# Side-chain swaps in a minibinder against a Streptomyces glycosyltransferase domain

The target was a glycosyltransferase subfamily 4-like N-terminal domain-containing protein from Streptomyces.

Target sequence: MHISFLIHNAYGIGGTIRTTYNLARTLGEQHDVEIVSVFRHRDQPIFDPGPQVRLSHLVDLRKSSPSYDGGDPDHSRPAQVFPVTEGRYKQYSALTDRRIADHLRSLEADIVVGTRPGLNVHIAREARRGPVRVGQEHLTLSTHSKGLKRALRAVYPGWTR

Starting minibinder: MDDRALEFLRAFLRHGFPFPLVVIEIGRASPEEIARVISEALGSPLEVKRDRDGRFVQILADSSEGYRLLFTPDEETRLLFIEKVPPNFRLD

Predicted starting complex, target first:
């Protein structure tokens, strides 16, 4: 299978980043796996995805890079798709809205995996119908209420019927 | 198509680093197929809650990490919800 992870910043340090790399490395033993980082702030990642996993980025924030995106006018404009209630909202912009949408609308993977709430919103709105969609969340939800399914349908409107 | 979701689920469960909540589109995979993949991947007994028609409502399994995993297949939305729950969690 072709499996595509969409992650906030694969070039940094963090538990979510480590977990994504470990899962991607294991899957890469038997599948075509890629990690798509929204941001890139350094040349080399801290973690090693292994030789079978491809790593790419959507927005280049390396100040010395010839492809540096920090000068793009859309980088200075607020995000309209990435939700204002998301903890990383201030790092996202009209540029990330455009680049994430362009990526997802052209993605022909078998599986697309979102790794935080704002990226799961993008996947719900902009991923093609072909890929199986997977969302990873950091929310704790009650499992005994009729409201659980209703609340999740409200978060994932494009993932339901 | 259903095989893609089940293959990902199998690999995900064997990884051993669950998030608090994971949501997977299951396509046309049956709750019985899902339960078989869970049992094979985790190697532990499953607790199952069924409705009055015998359909799976929830599946509870022990993880290798000392927490439990709660699986809620939703036939209407074709989504599988996977939640990390405390080791003392019990089905109703």
């Amino acid at each position: 299978m072709h499996i595509s992870f969409l992650i906030h910043n694969a070039y940094g340090i963090g538990g979510t980043i480590r977990t994504t790399y470990n899962l991607a490395r294991t899957l890469g033993e038997q599948h075509d796996v890629e990690i798509v980082s929204v941001f890139r702030h350094r040349d080399q990642p801290i973690f090693d995805p292994g030789p079978q996993v491809r790593l790419s980025h959507l927005v280049d924030l390396r100040k010395s890079s010839p492809s540096y995106d920090g000068g793009d006018p859309d980088h200075s404009r607020p995000a309209q798709v990435f939700p204002v209630t998301e903890g990383r909202y201030k790092q996202y912009s009209a540029l990330t809205d455009r680049r994430i949408a362009d990526h997802l609308r052209s993605l022909e993977a078998d599986i697309v995996v979102g790794t935080r709430p704002g990226l799961n919103v993008h996947i719900a709105r902009e991923a093609r119908r072909g890929p199986v969609r997977v969302g990873q969340e950091h929310l704790t939800l009650s499992t005994h209420s009729k409201g659980l399914k209703r609340a999740l349908r409200a978060v994932y409107p494009g993932w339901t019927r | 198509m259903d095989d893609r979701a089940l293959e990902f689920l199998r690999a995900f469960l064997r990884h051993g680093f669950p998030f608090p909540l994971v949501v997977i589109e299951i396509g046309r995979a049956s709750p019985e197929e899902i339960a078989r993949v869970i049992s094979e991947a985790l190697g532990s007994p499953l607790e199952v809650k069924r409705d009055r028609d015998g359909r799976f409502v929830q599946i509870l399994a022990d993880s290798s990490e000392g927490y439990r995993l709660l699986f809620t297949p939703d036939e209407e939305t074709r989504l599988l919800f996977i939640e990390k729950v405390p080791p003392n969690f019990r089905l109703d």

All structures and binding effects here are model predictions, and experiments might show otherwise.

## The first helix and the strands

The first variant combined Ala5→Asp and Val23→Glu. Ala5 had rested on the target's Val132, while Val23, in the binder's first strand, had paired with the backbone of Gly135 and touched Trp159. The result was a large predicted loss. The model could no longer place the binder reliably, perhaps because both swaps put negative charge against nonpolar surface.

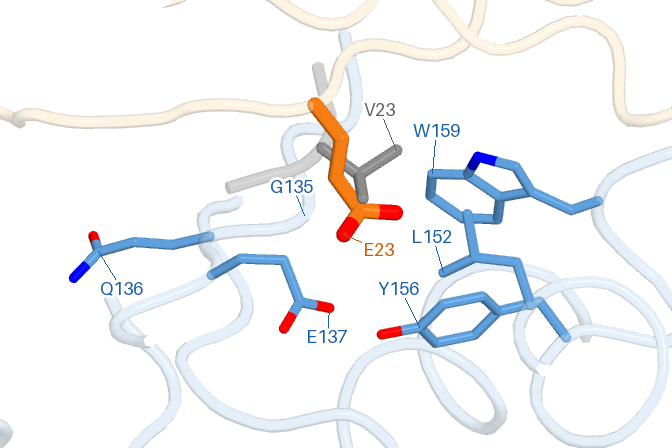
Val23→Glu near the target's Gly135 and Trp159, with the old side chain gray, the new one orange and target residues blue. Dashes in these pictures mark polar contacts in a single prediction; the text counts only contacts that most of the models share.

Next came Glu7→Thr, Phe12→Met and Phe81→Arg. Glu7 had touched the target's Met1 and hydrogen-bonded to His31, Phe12 had lain against Leu23, and Phe81 against Leu152. Predicted binding was about unchanged. Thr7 kept only Met1, Met12 grazed Leu23 and Gln136, and Arg81 found no lasting partner, suggesting that the original contacts were dispensable.

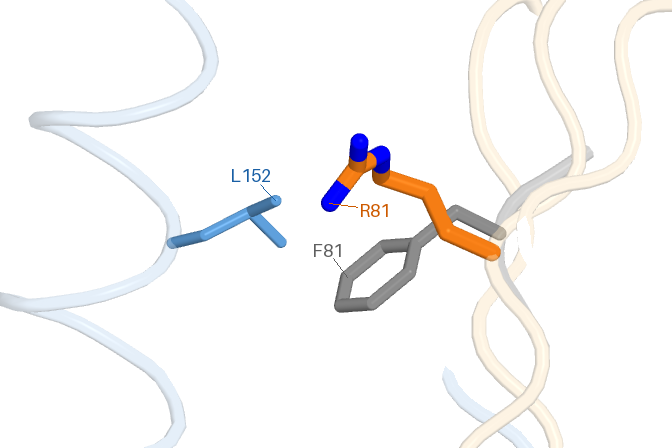
Phe81→Arg, shown with the target's Leu152.

Arg4→Glu, His15→Arg and Glu76→Met followed. Arg4 had formed a salt bridge with the target's Asp110 and hydrogen bonds to nearby backbone. His15 had lain against Asn22 and Leu23, and Glu76 had paired with Arg153. By the model, this variant was far less likely to bind. Glu4 faced the like-charged Asp110 and Met76 lost touch with the target, although Arg15 gained a hydrogen bond to Thr26. Losing salt bridges may have contributed, but no swap was tested alone.

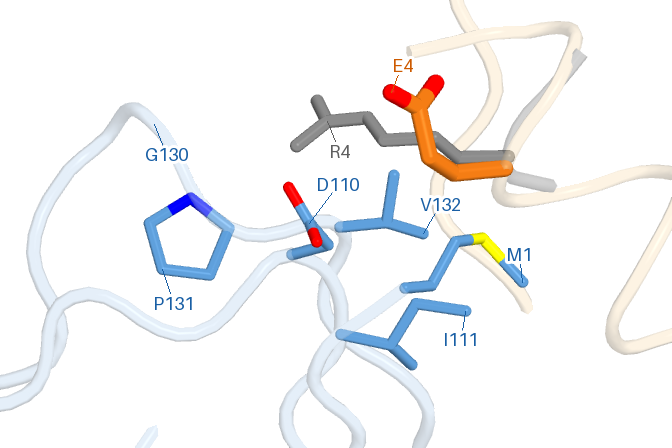
Arg4→Glu beside the target's Met1, Asp110 and Val132.

His15→Tyr was paired with Phe89→Thr, replacing the histidine on the target's Asn22 and Leu23 and a loop residue that skimmed Thr143. The modelled interface held steady. Tyr15 shifted onto Thr26 and Thr89 made no persistent contact, so neither original side chain seemed essential.

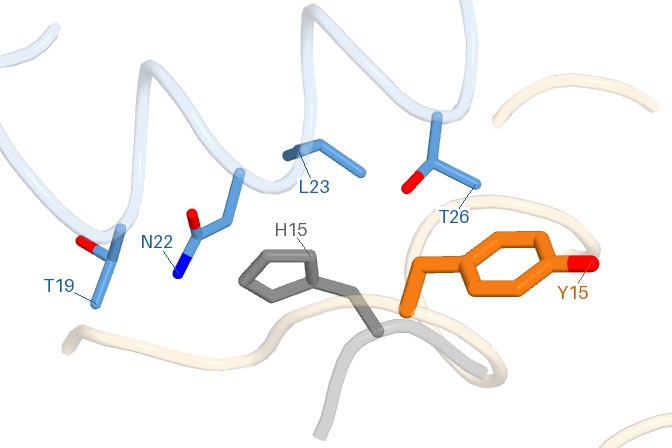
His15→Tyr with the target's Asn22, Leu23 and Thr26.

Another variant joined Ala5→Ile, Ile24→Val and Phe81→Arg, at positions touching the target's Val132, Val134 and Leu152, respectively. The modelled interface deteriorated. Ile5 and Val24 kept their partners and Arg81 reached Trp159 and Arg161, but the binder's Arg4 lost Val132. Since Arg81 had been tolerated earlier, suspicion fell on extra bulk at position 5 or reduced bulk at 24.

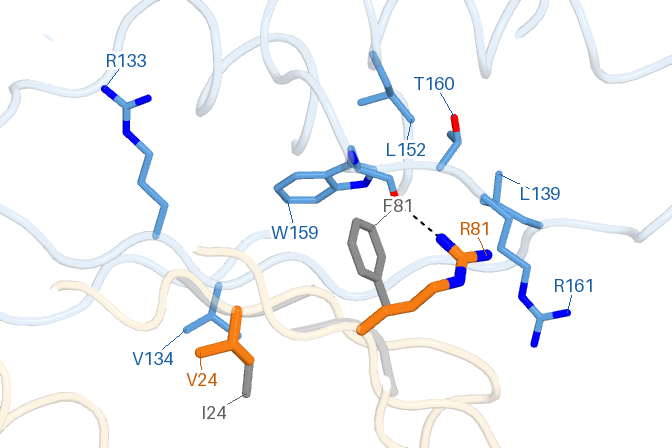
Phe81→Arg and Ile24→Val with the target's Val134, Leu152, Trp159 and Arg161.

Val23→Ile enlarged the strand residue beside the target's Gly135 and Trp159, while Arg90→Asp reversed a charge with no regular target partner. There was no clear predicted gain or loss. Ile23 preserved both the backbone pairing and the Trp159 contact, as might be expected of another branched, nonpolar residue suited to strands.

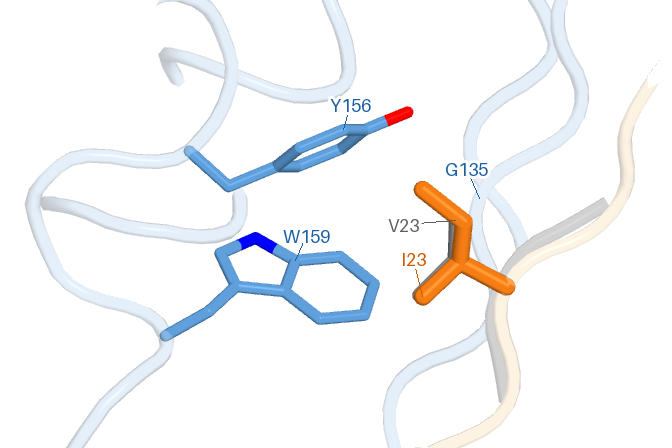
Val23→Ile near the target's Gly135, Tyr156 and Trp159.

## The binder's loops and neighbouring strands

Ala5→Phe and Pro20→Asn replaced residues resting on the target's Val132 and His138. The binder became less likely to bind, by the model. Asn20 added hydrogen bonds to the backbone of Glu137 and His138, but Phe5 only brushed Val132, and the binder's Arg4 again lost that contact. The ring may have fitted poorly, or removing proline may have loosened the loop.

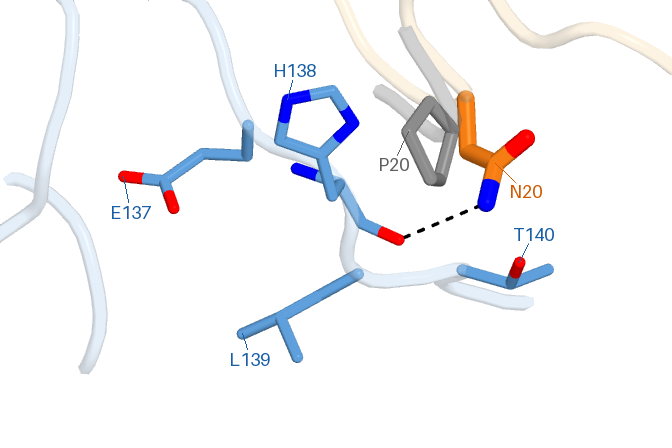
Pro20→Asn beside the target's Glu137 and His138.

Leu70→Lys changed a residue touching the target's Thr143, and Asp92→Glu lengthened the binder's last residue, which had no stable contact. The prediction hardly moved. Neither new side chain engaged the target, and the salt bridge from the binder's Asp74 to Lys149 disappeared, suggesting that this edge contributed little.

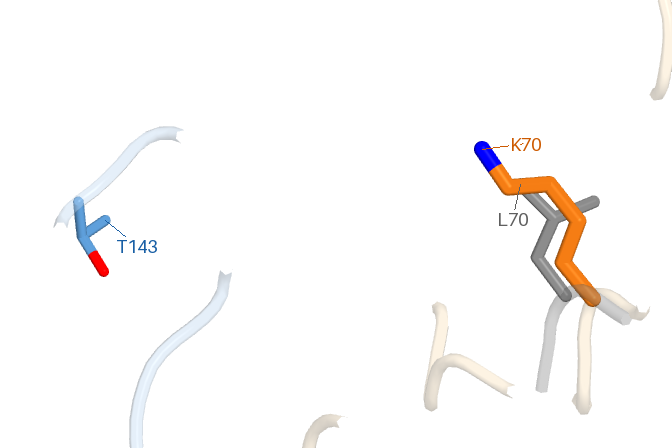
Leu70→Lys, shown with the target's Thr143.

Leu21→Tyr came with Thr77→Lys. Leu21 had paired with the backbone of the target's Glu137 and touched Leu141, while Thr77 had met Thr160. This variant was about as likely to bind as the running best, by the model. Tyr21 traded Leu141 for Leu152, and Lys77 stayed on Thr160. The backbone pairing survived, which probably helped position 21 accept a ring.

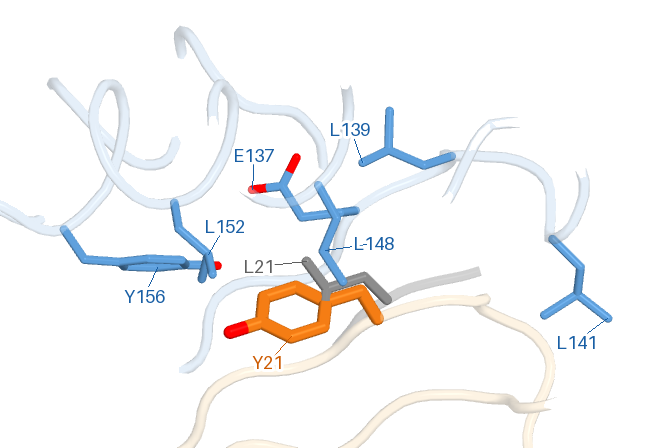
Leu21→Tyr among the target's Glu137, Leu141 and Leu152.

Phe19→Tyr, Ile38→Val and Leu79→Gln were tried together. Phe19 had touched the target's Thr16, Gln136 and His138, Ile38 had no consistent contact, and Leu79 had leaned on Trp159. The modelled interface improved, and this variant became the running best, carrying all three swaps forward. Tyr19 hydrogen-bonded to the target's Thr19 and Gln136, Gln79 bonded to the backbone of Val155, and Val38 remained unengaged. Polar groups meeting polar partners offered a plausible explanation, though the credit could not be divided.

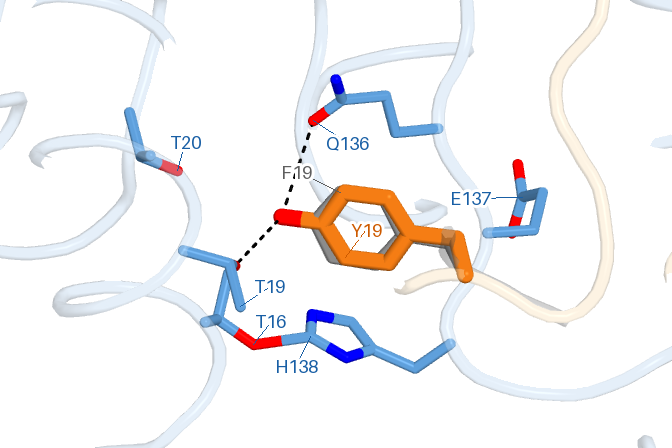
Phe19→Tyr near the target's Thr19, Gln136 and His138.

On this new background, Ala5→Asn altered the contact with the target's Val132, and Gln79→Asn shortened the side chain bonded to Val155. A large predicted loss followed. Asn5 still touched Val132, but Asn79 lost its hydrogen bond and merely grazed Trp159. The shorter amide may have lacked the reach, or position 5 may have been unsuited to a larger, polar residue.

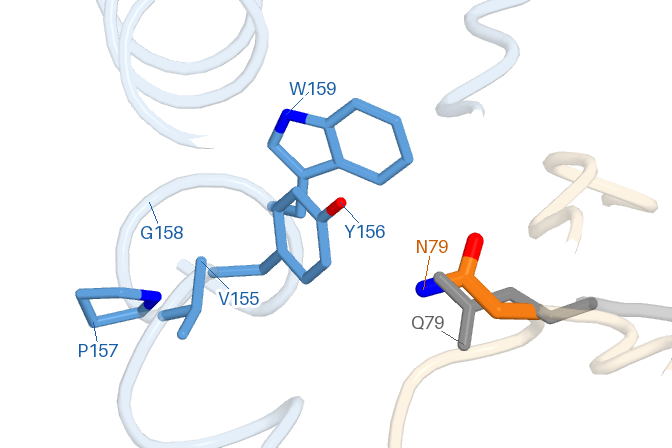
Gln79→Asn beside the target's Val155 and Trp159.

Phe12→Tyr added a hydroxyl to the ring on the target's Leu23, while Tyr19→Gln replaced the residue bonded to Thr19 and Gln136. Predicted binding stayed level. Gln19 still touched Gln136 and His138 but lost the hydrogen bonds, while Tyr12 formed its own to Gln136. Either this compensated, or Tyr19's bonds mattered little.

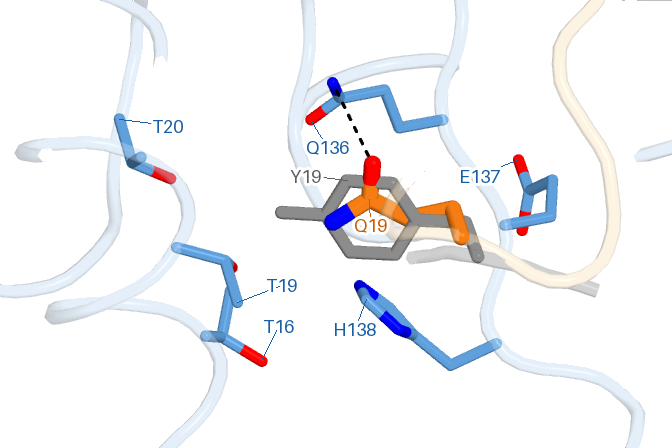
Tyr19→Gln with the target's Thr19, Gln136 and His138.

## The helix face and the target's nonpolar patch

Arg4→Asp removed the arginine paired with the target's Asp110, and Phe8→Tyr modified the ring nestled among Ile3, Ile111, Val113 and Val134. The model found little difference from the running best. Asp4 sat close to the like-charged Asp110, while Tyr8 kept the nonpolar contacts and hydrogen-bonded to Gln136. That bond may have offset the repulsion, or an acid at position 4 may have cost little, leaving the earlier loss with Glu4 unresolved.

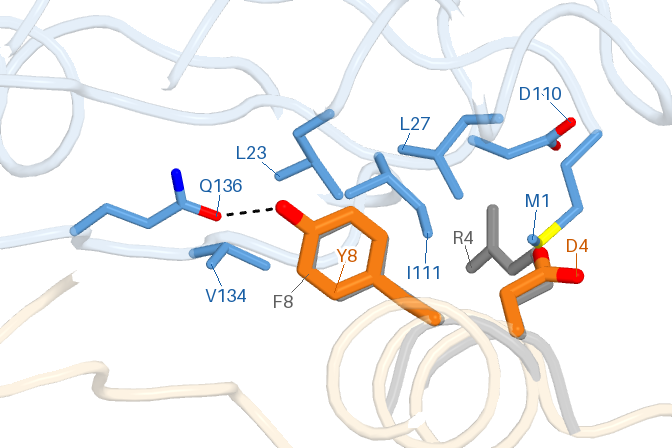
Phe8→Tyr and Arg4→Asp with the target's Asp110, Ile111, Val134 and Gln136.

Phe8→Leu took the ring out of the same patch, alongside Phe81→Gln, whose phenylalanine by now lay on the target's Tyr156, Gly158 and Trp159. The modelled interface deteriorated sharply. Leu8 reached only Ile111, Gln81 scarcely met Trp159, and the binder's His15 lost its hold on the target helix. Leucine was probably too small for the patch, though losing the other ring may also have hurt.

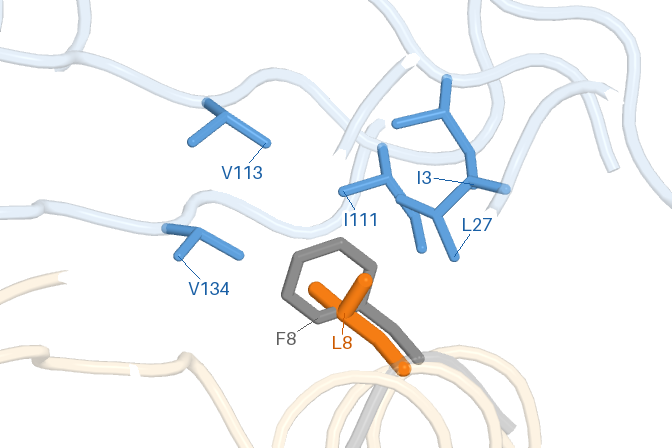
Phe8→Leu among the target's Ile3, Ile111, Val113 and Val134.

Phe8→Met put a flexible chain in place of that same ring, together with Glu83→Gln, which neutralized a residue touching the target's Trp159 and salt-bridged to Arg161. The outcome was a predicted loss. Met8 also retained only Ile111, while Gln83 moved to the backbone of Leu141 and Ser142. The repeated pattern suggested that position 8 needed a broad aromatic ring, although the broken salt bridge could have contributed.

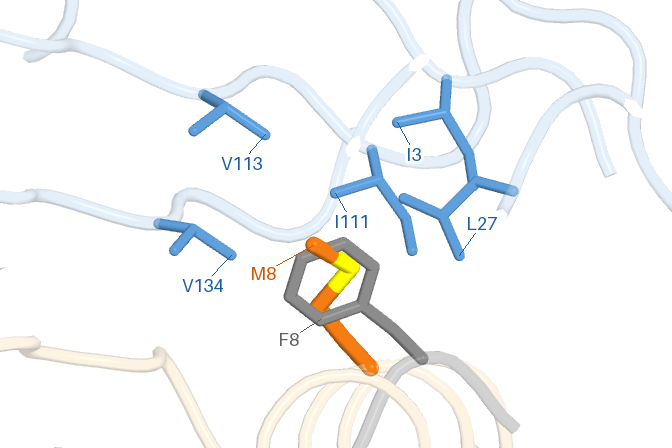
Phe8→Met with the target's Ile3, Ile111, Val113 and Val134.

Phe12→Leu trimmed the residue on the target's Leu23, and Glu76→Arg reversed a loop charge that had no steady partner in the running best. By the model, this variant was more likely to bind, and both swaps were kept. Leu12 stayed on Leu23, and Arg76 lightly touched Pro157 and Gly158. These modest contacts did not explain the gain.

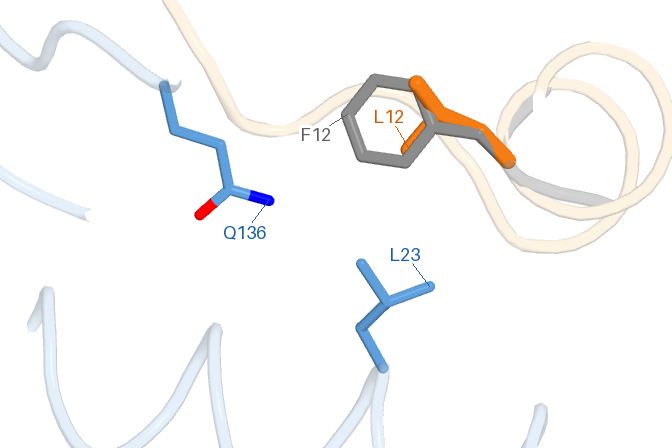
Phe12→Leu near the target's Leu23 and Gln136.

## The whole interface

That variant was the best overall, carrying Phe12→Leu, Phe19→Tyr, Ile38→Val, Glu76→Arg and Leu79→Gln. Its interface was confidently modelled, and it was predicted to be more likely to bind than the starting design.

Final sequence: MDDRALEFLRALLRHGFPYPLVVIEIGRASPEEIARVVSEALGSPLEVKRDRDGRFVQILADSSEGYRLLFTPDERTRQLFIEKVPPNFRLD

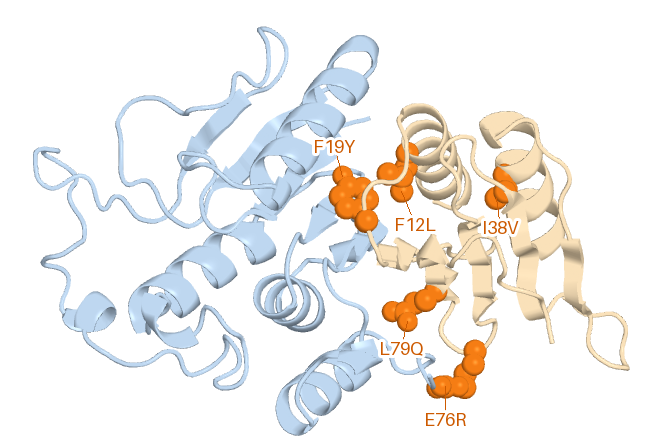
The final complex, with the target pale blue, the binder pale orange and side chains that differ from the start as orange spheres.

The predictions favored an aromatic ring at binder position 8, covering the target's Ile3, Ile111, Val113 and Val134. They also favored keeping binder residues 21, 23 and 25 paired with the target backbone at Glu137, Gly135 and Arg133, with a branched, nonpolar side chain at 23.

Around this core, the best design placed Leu12 on the target's Leu23, Tyr19 against Gln136 and His138, and Gln79 within reach of the Val155 backbone. Tyr19's hydrogen bonds did not persist in the final model. The binder's Phe81 and Glu83 met the target's Tyr156–Arg161 segment, and Arg4 paired with Asp110, though that salt bridge proved replaceable in one variant.

Predicted losses accompanied leucine or methionine at 8, glutamate at 23, asparagine at 79 and every replacement tried for Ala5. Because swaps always came in combination, these were grounds for caution rather than isolated effects: the predictions favored staying small at 5, aromatic at 8 and nonpolar at 23, with a side chain at 79 long enough to reach the target.